# A nanobody against arsenate reductase

The target is arsenate reductase from Actinocatenispora sera, possibly one domain of it: MTSWVPGACTLPTVDQPLRQAEFDDVFAESGRCVERTADTAVRVEFEPAAAVAARLADLAMRECSCCSFFGFTLRMSDGRLLLDVEVPAAHLPVLDALAARATSAIPGARA

The starting nanobody, numbered sequentially along its chain: QVQLVESGGGLVQAGGSLRLSCAASGRTSSIIVVGWFRQAPGKEREFVAVVSWRGSGTDYAHSVKGRFTISRDNAKNTVYLQMNSLKPEDTAVYYCAVTSTGEFGSYERYWGQGTQVTVSS

This is the structural model for those sequences.
């Protein structure tokens, strides 16, 4: 029986630091808190502003284009703006890194 | 739009130093991060260093950490790369790139034309 390994992220290494900086920017400027909602899922709450929602949608679409294992859900309800990030178990280190960057960039995220 | 012009490249002996400049113009108030990248002949472009435009965050490629320093002068809309203890392996075309925020919330990326750095042994 032949088994397949899912494809890896295809973002060129030259673009990775800039993409990470884009996430850091939106976390630092607009992020409010980070929660691990499951072993394979993280939720980040943001300032509920139209420009922030647009920025998150742009980032999420670009990220899942090159790293197709990401699942992003943007929820806008009850005056809240939430970004849910999911990965398969095989990619937990990537989710851990993203969650760590969000926690580091958001003031008082562990308070 | 943001336009980027690199300068300061040239020929230098191994062990020497060189300072690159990246001058930004256009919609510079929306810049969030500036990075330096390089491409040697026959190789892929690689990350060198990055600096946050508003905070103090920096990061470096492992191969240049301790030798190169990225800095910025927001009043001049300019980012610098101080390169010390240069090695022949540092020979490349050096590019700067920025990420800025667009008026409608998107992130926009702009690249300079590059400046040649040649390190002789």

All structures and binding outcomes here are computed predictions, not measurements.

## CDR3 and the neighbouring loops

Q: Imagine a mutant carrying Thr99Asp and Tyr107Leu in CDR3. Binder Thr99 rests against the target's Glu22, while binder Tyr107 lies against the target's Glu22, Arg55 and Leu59 and hydrogen-bonds with its Asp25, Arg62 and Glu22 backbone. How would affinity compare with the starting design?

A: Predicted affinity is lower, and no reliable pose emerges. Aspartate may repel the target's Glu22, and leucine lacks tyrosine's hydroxyl, but their effects cannot be separated.

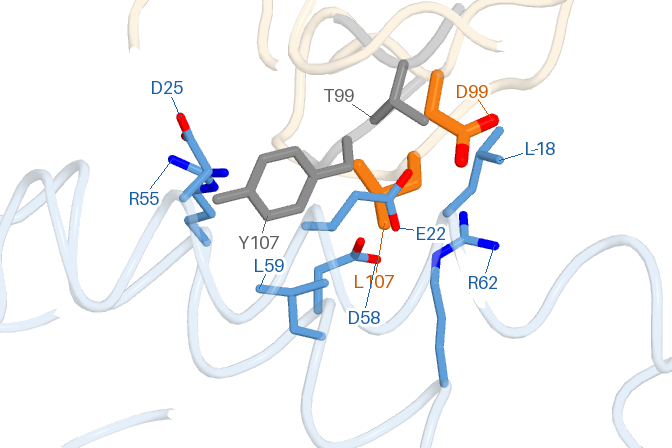
Thr99Asp and Tyr107Leu near the target's Glu22, Asp25 and Arg55, with old side chains gray, new ones orange and target residues blue. Throughout, dashed lines are the polar contacts of just the one model drawn; the text goes by what most predictions agree on, which may be fewer bonds.

Q: Binder Arg109, in CDR3, forms salt bridges with the target's Asp15 and Glu22, touches its Leu18 and sits near its like-charged Arg19. What effect does Arg109Gln have?

A: A very unfavourable one: predicted binding suffers greatly. The mutant cannot be placed with confidence. Pairing with the target's acids probably matters more than escaping its nearby positive charge.

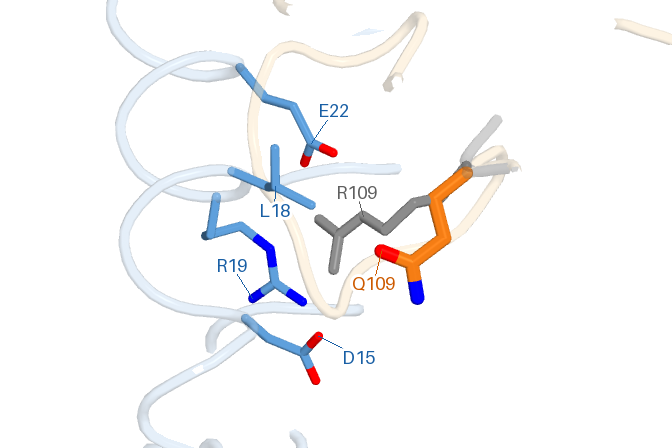
Arg109Gln, laid onto the earlier pose, with the target's Asp15, Leu18, Arg19 and Glu22.

Q: Binder Arg54, in CDR2, forms a salt bridge with the target's Glu29, and binder Tyr107 reaches the target's Glu22, Asp25 and Arg55. Would Arg54Phe with Tyr107Gly outcompete the current lead, still the starting design?

A: No, it is predicted to lose, and its placement is uncertain. A charge pair and a large polar side chain disappear together, so either could be responsible.

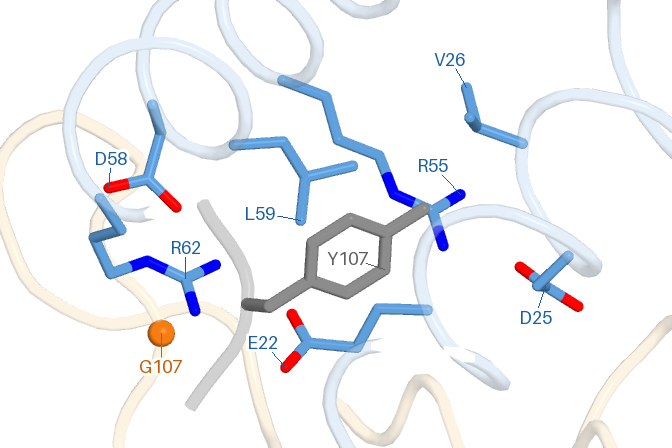
Tyr107Gly with the target's Glu22, Asp25, Arg55 and Arg62.

Q: Would Tyr107Val alone, replacing the ring that lies against the target's Glu22, Arg55 and Leu59, disrupt binding?

A: Yes, predicted binding is weaker, with no dependable pose. Valine has neither tyrosine's reach nor its hydroxyl, and may be a poor match for these largely charged surroundings.

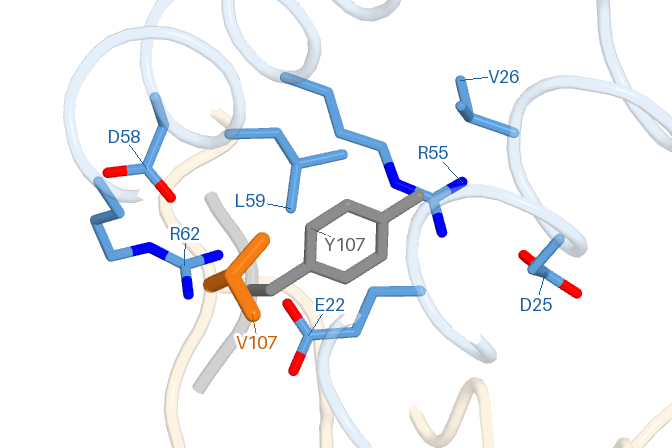
Tyr107Val with the target's Glu22, Asp25, Arg55 and Leu59.

Q: Binder Ser106 only grazes the target's Asp58, next to the extensive contacts of binder Tyr107. Does Ser106Thr with Tyr107Val outperform the current lead?

A: No, it is predicted to underperform, and the pose is unresolved. Tyr107Val fares similarly by itself, so threonine at 106 evidently brings no rescue.

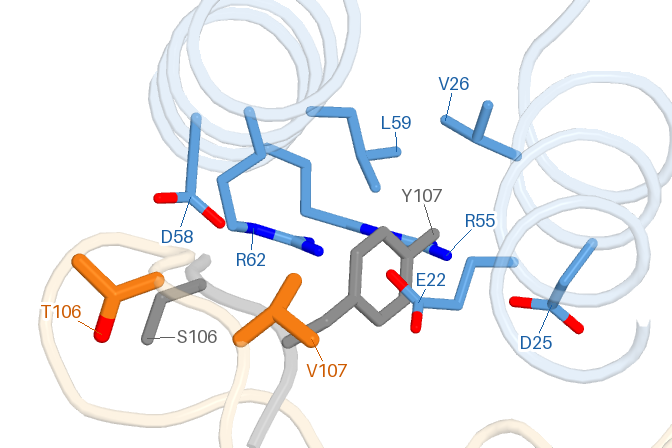
Ser106Thr and Tyr107Val near the target's Arg55, Asp58 and Arg62.

Q: Binder Ile32, in CDR1, leans on the target's Glu22 and Asp25, and the backbone of binder Gly105 hydrogen-bonds to the target's Arg55. Is Ile32Val with Gly105Arg predicted to strengthen or weaken binding?

A: It is predicted to weaken binding sharply, leaving no trustworthy pose. Arginine might crowd the loop or repel the target's arginines, and valine offers less surface, but this mutant isolates neither change.

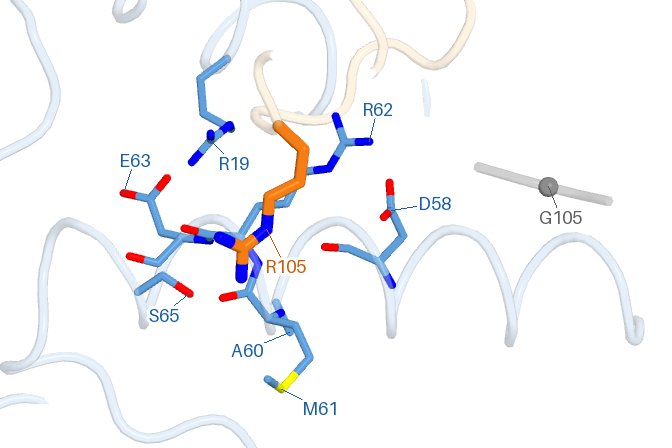
Gly105Arg, laid onto the earlier pose, near the target's Asp58, Met61 and Arg62.

## CDR3 along the target's Ala54 to Arg62

Q: Binder Thr101 brushes the target's Asp25 and Arg55, while binder Tyr107 hydrogen-bonds with its Glu22, Asp25 and Arg62. Imagine Thr101Leu with Tyr107Thr: how would affinity compare with the current lead?

A: Predicted affinity is higher, and this mutant becomes the current lead. Binder Leu101 settles against the target's Arg55, while Thr107 only skims the target's Glu22, Asp58 and Arg62. Binder Ile32 loses the target's Glu22, and Gly105 loses its backbone hydrogen bond. Binder Arg109 is no longer close to the target's Arg19, though binder Arg54 approaches the like-charged Arg55 of the target.

Leucine may cover the greasy stem of that arginine, and threonine, although shaped like valine, keeps a hydroxyl at 107. Neither change can take the credit alone.

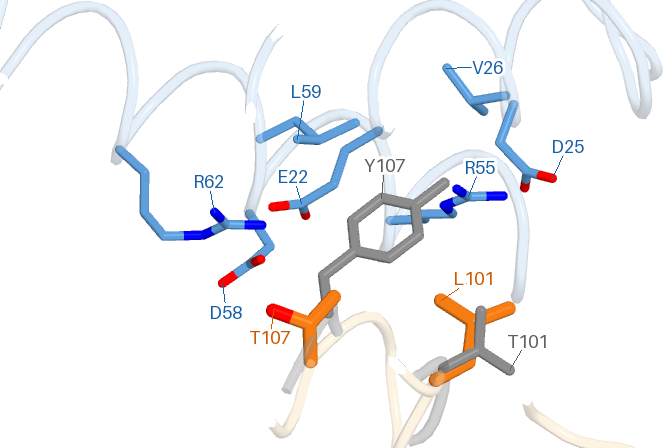
Thr101Leu and Tyr107Thr near the target's Glu22, Arg55, Asp58 and Arg62.

Q: Binder Phe104 makes only glancing contact with the target's Ala54. How would you characterise the effect of Phe104Leu?

A: Neutral: predicted binding is essentially unaltered, and the current lead stays. Leucine touches the same residue just as lightly, suggesting that the ring contributes little.

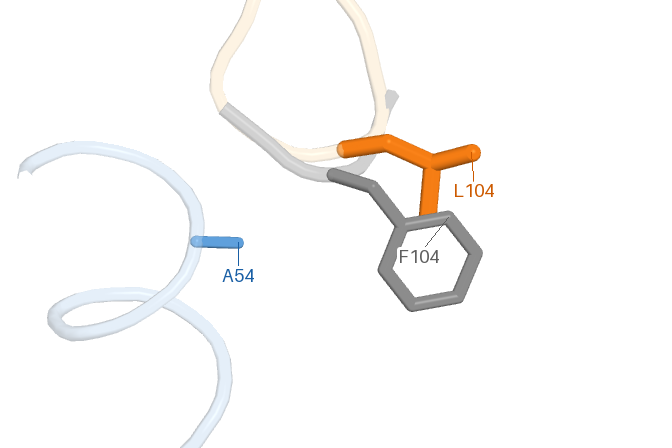
Phe104Leu beside the target's Ala54.

Q: Binder Leu101 lies along the target's Arg55. Would Leu101Ile outcompete the current lead?

A: Plausibly not; they are evenly matched in the predictions, and leucine is kept. Isoleucine holds the same contact, and binder Thr107 gains a hydrogen bond to the target's Asp58 without evident benefit. Either branching pattern seems acceptable at this size.

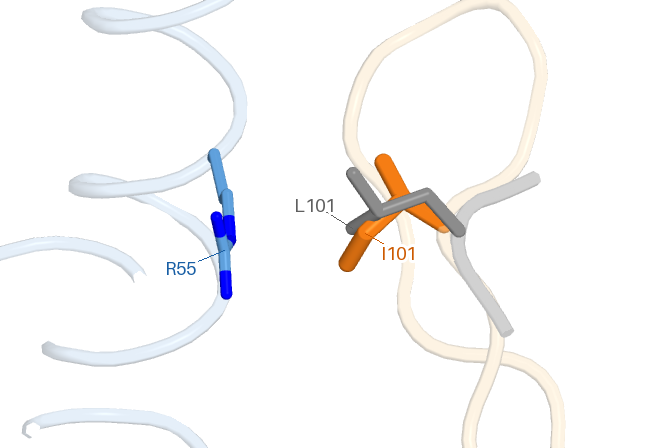
Leu101Ile beside the target's Arg55.

## Positions across the three loops

Q: Binder Val33, in CDR1, sits against the target's Ala21. Would Val33Phe disrupt binding?

A: Yes, predicted binding is severely disrupted, and no convincing pose is found. The target's small alanine probably lets its helix come close to the binder here, leaving too little room for a ring.

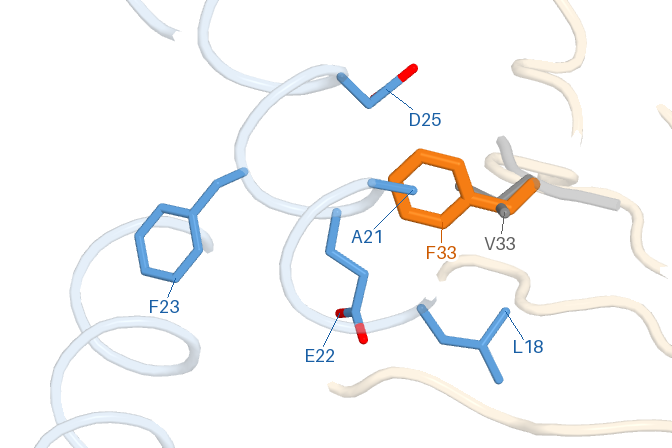
Val33Phe, laid onto the earlier pose, near the target's Leu18, Ala21 and Glu22.

Q: Binder Ser106, in CDR3, is in marginal contact with the target's Asp58. Does Ser106Arg outperform the current lead?

A: Yes, it is predicted to outperform it, and becomes the new lead. Arginine also touches the target's Asp58 only lightly, so the contacts do not explain the gain. Longer-range attraction to that acid is possible, but no salt bridge appears.

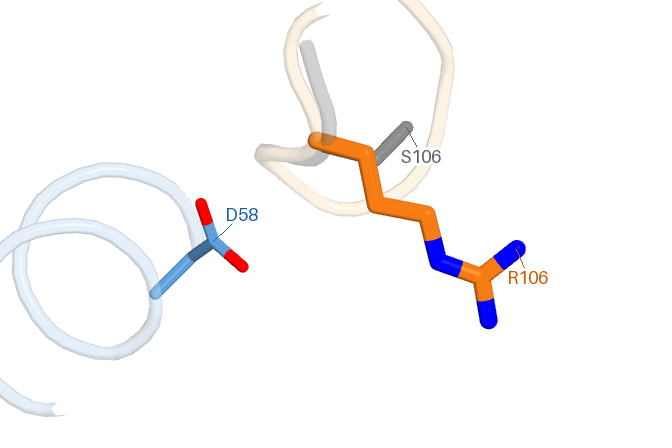
Ser106Arg beside the target's Asp58.

Q: Binder Ser52, in CDR2, has no consistent contact with the target. Is Ser52Ala predicted to strengthen or weaken binding?

A: It is predicted to weaken binding, so serine stays. Alanine makes no lasting contact either, leaving the loss unexplained by the interface. The hydroxyl might help hold CDR2 in shape.

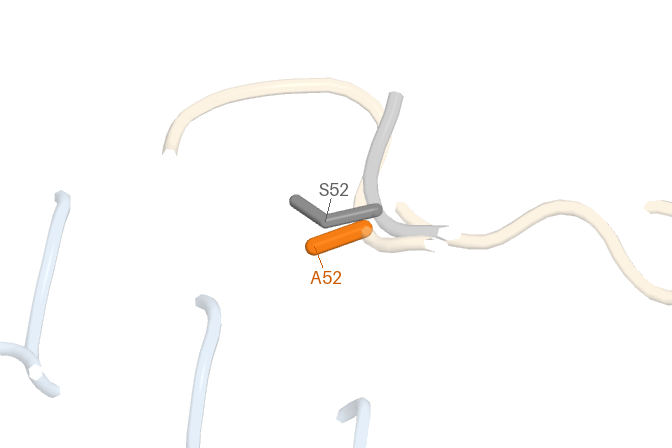
Ser52Ala, with no target residue close enough to be drawn.

Q: In the current lead, binder Ile32 rests on the target's Asp25. Imagine a version differing only by Ile32Val: how would its affinity compare?

A: Predicted affinity is lower. Valine still reaches the target's Asp25, but binder Thr107 loses a hydrogen bond that it makes to the target's Glu22 in the current lead. Isoleucine's extra carbon may help seat the loops. This change could also account for part of the earlier loss alongside Gly105Arg.

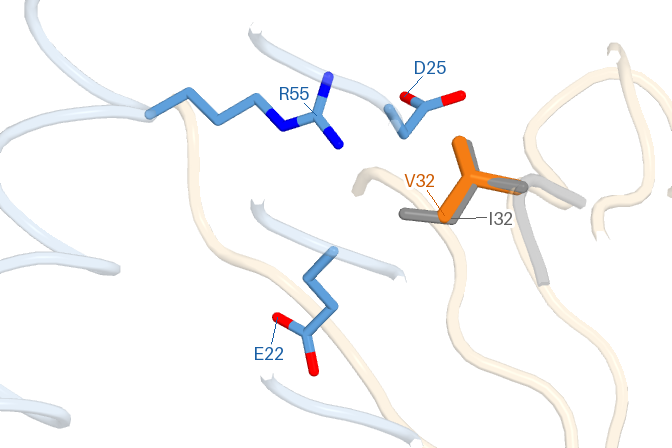
Ile32Val near the target's Glu22, Asp25 and Arg55.

## CDR3 from its base to its tip

Q: Binder Thr99, at the base of CDR3, touches the target's Glu22. What effect does Thr99Leu have?

A: A favourable one: predicted binding improves, and this mutant takes over as the current lead. Leucine meets both Leu18 and Glu22 of the target, while binder Arg109 gives up its contact with that Leu18. A longer nonpolar side chain probably covers this patch better, which would also fit the poor showing of the mutant with aspartate here.

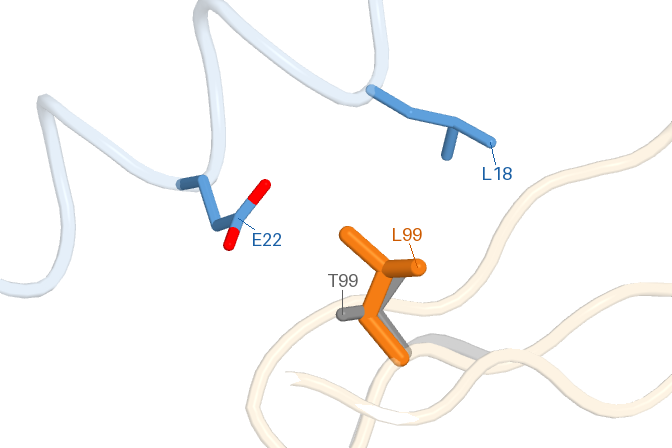
Thr99Leu with the target's Leu18 and Glu22.

Q: Binder Leu101 presses against the target's Arg55. Would Leu101Tyr outcompete the current lead?

A: No, it is predicted to lose by a wide margin. Tyrosine still lies against the target's Arg55, so the contacts do not reveal why. Since leucine and isoleucine perform alike, the ring may be too bulky or rigid for this spot.

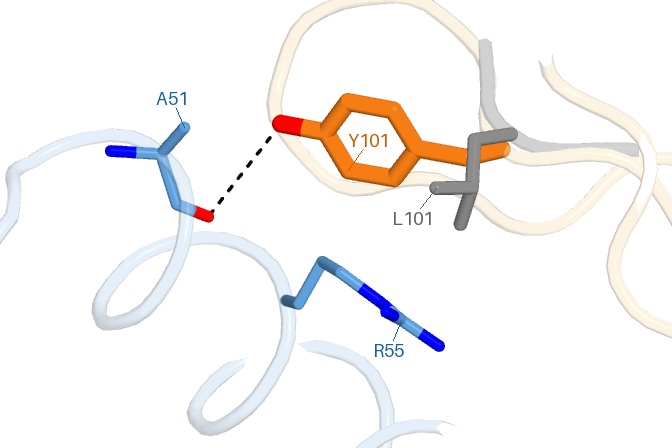
Leu101Tyr near the target's Ala51 and Arg55.

Q: In the current lead, binder Gly105 lightly touches the target's Ala54, Arg55 and Asp58. Would Gly105Asp disrupt binding?

A: Yes, predicted binding suffers. Aspartate only brushes the target's Ala51 and Arg55, forming no salt bridge. Mutants with either charge here fare worse, so the loop may need glycine's small size or flexibility, although arginine is never tested alone.

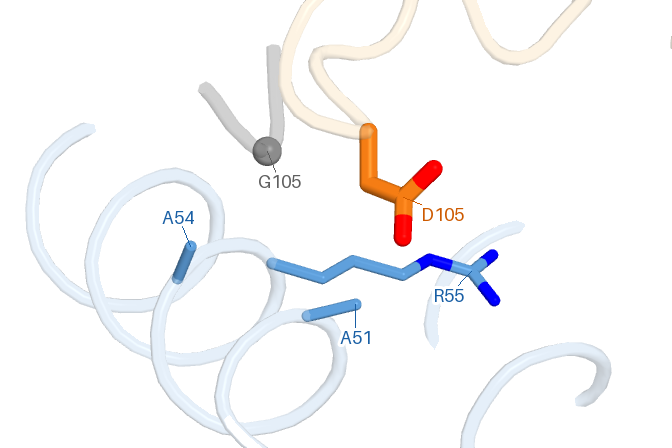
Gly105Asp near the target's Ala51, Ala54 and Arg55.

Q: Binder Arg106 sits just within reach of the target's Asp58. Does Arg106Pro outperform the current lead?

A: No, it is predicted to underperform, and arginine stays. Proline keeps the same faint contact, so the cause is uncertain. It removes the positive charge and constrains the backbone, and either could matter.

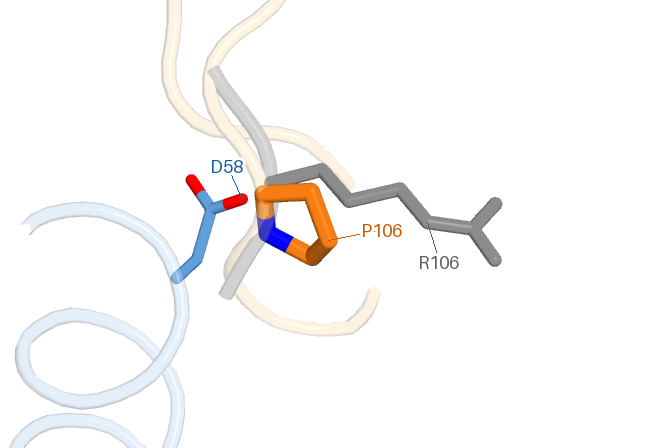
Arg106Pro beside the target's Asp58.

## What this target wants from a binder

The best design carries Thr99Leu, Thr101Leu, Ser106Arg and Tyr107Thr. It is predicted to bind far better than the starting design, with moderate confidence in the modelled interface.

Its sequence is: QVQLVESGGGLVQAGGSLRLSCAASGRTSSIIVVGWFRQAPGKEREFVAVVSWRGSGTDYAHSVKGRFTISRDNAKNTVYLQMNSLKPEDTAVYYCAVLSLGEFGRTERYWGQGTQVTVSS

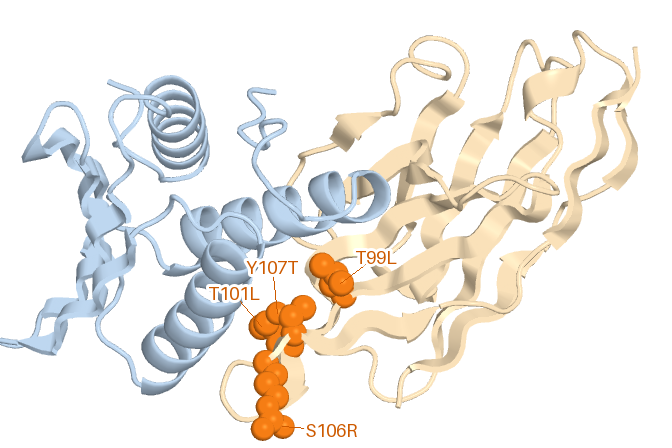
The final complex, with the target pale blue, the binder pale orange and side chains that differ from the start as orange spheres.

The predictions favor positive charge facing the acidic residues of this helical site. Binder Arg109 pairs with the target's Asp15, and binder Arg54 with its Asp25 and Glu29, though only the former is tested alone. Arginine is also preferred at binder position 106, near the target's Asp58, without a clear contact to explain it.

They also favor aliphatic side chains of the appropriate size: binder Leu99 against the target's Leu18 and Glu22, leucine or isoleucine at 101 against its Arg55, Ile32 against its Asp25, and Val33 against its Ala21. In the binder's framework, Phe37 covers the target's Val14 and Leu18 and Phe47 meets its Pro17, but neither is varied.

At binder position 107, a hydroxyl appears useful. Threonine, introduced together with Leu101, hydrogen-bonds to the target's Glu22 and Arg62 in the best design, whereas mutants with leucine, valine or glycine there all fare worse. Position 104 accepts phenylalanine or leucine.

The predictions favor keeping binder Gly105 and Ser52, and avoiding aromatic rings at 33 and 101, a shorter side chain at 32, proline at 106 and loss of the charge at 109.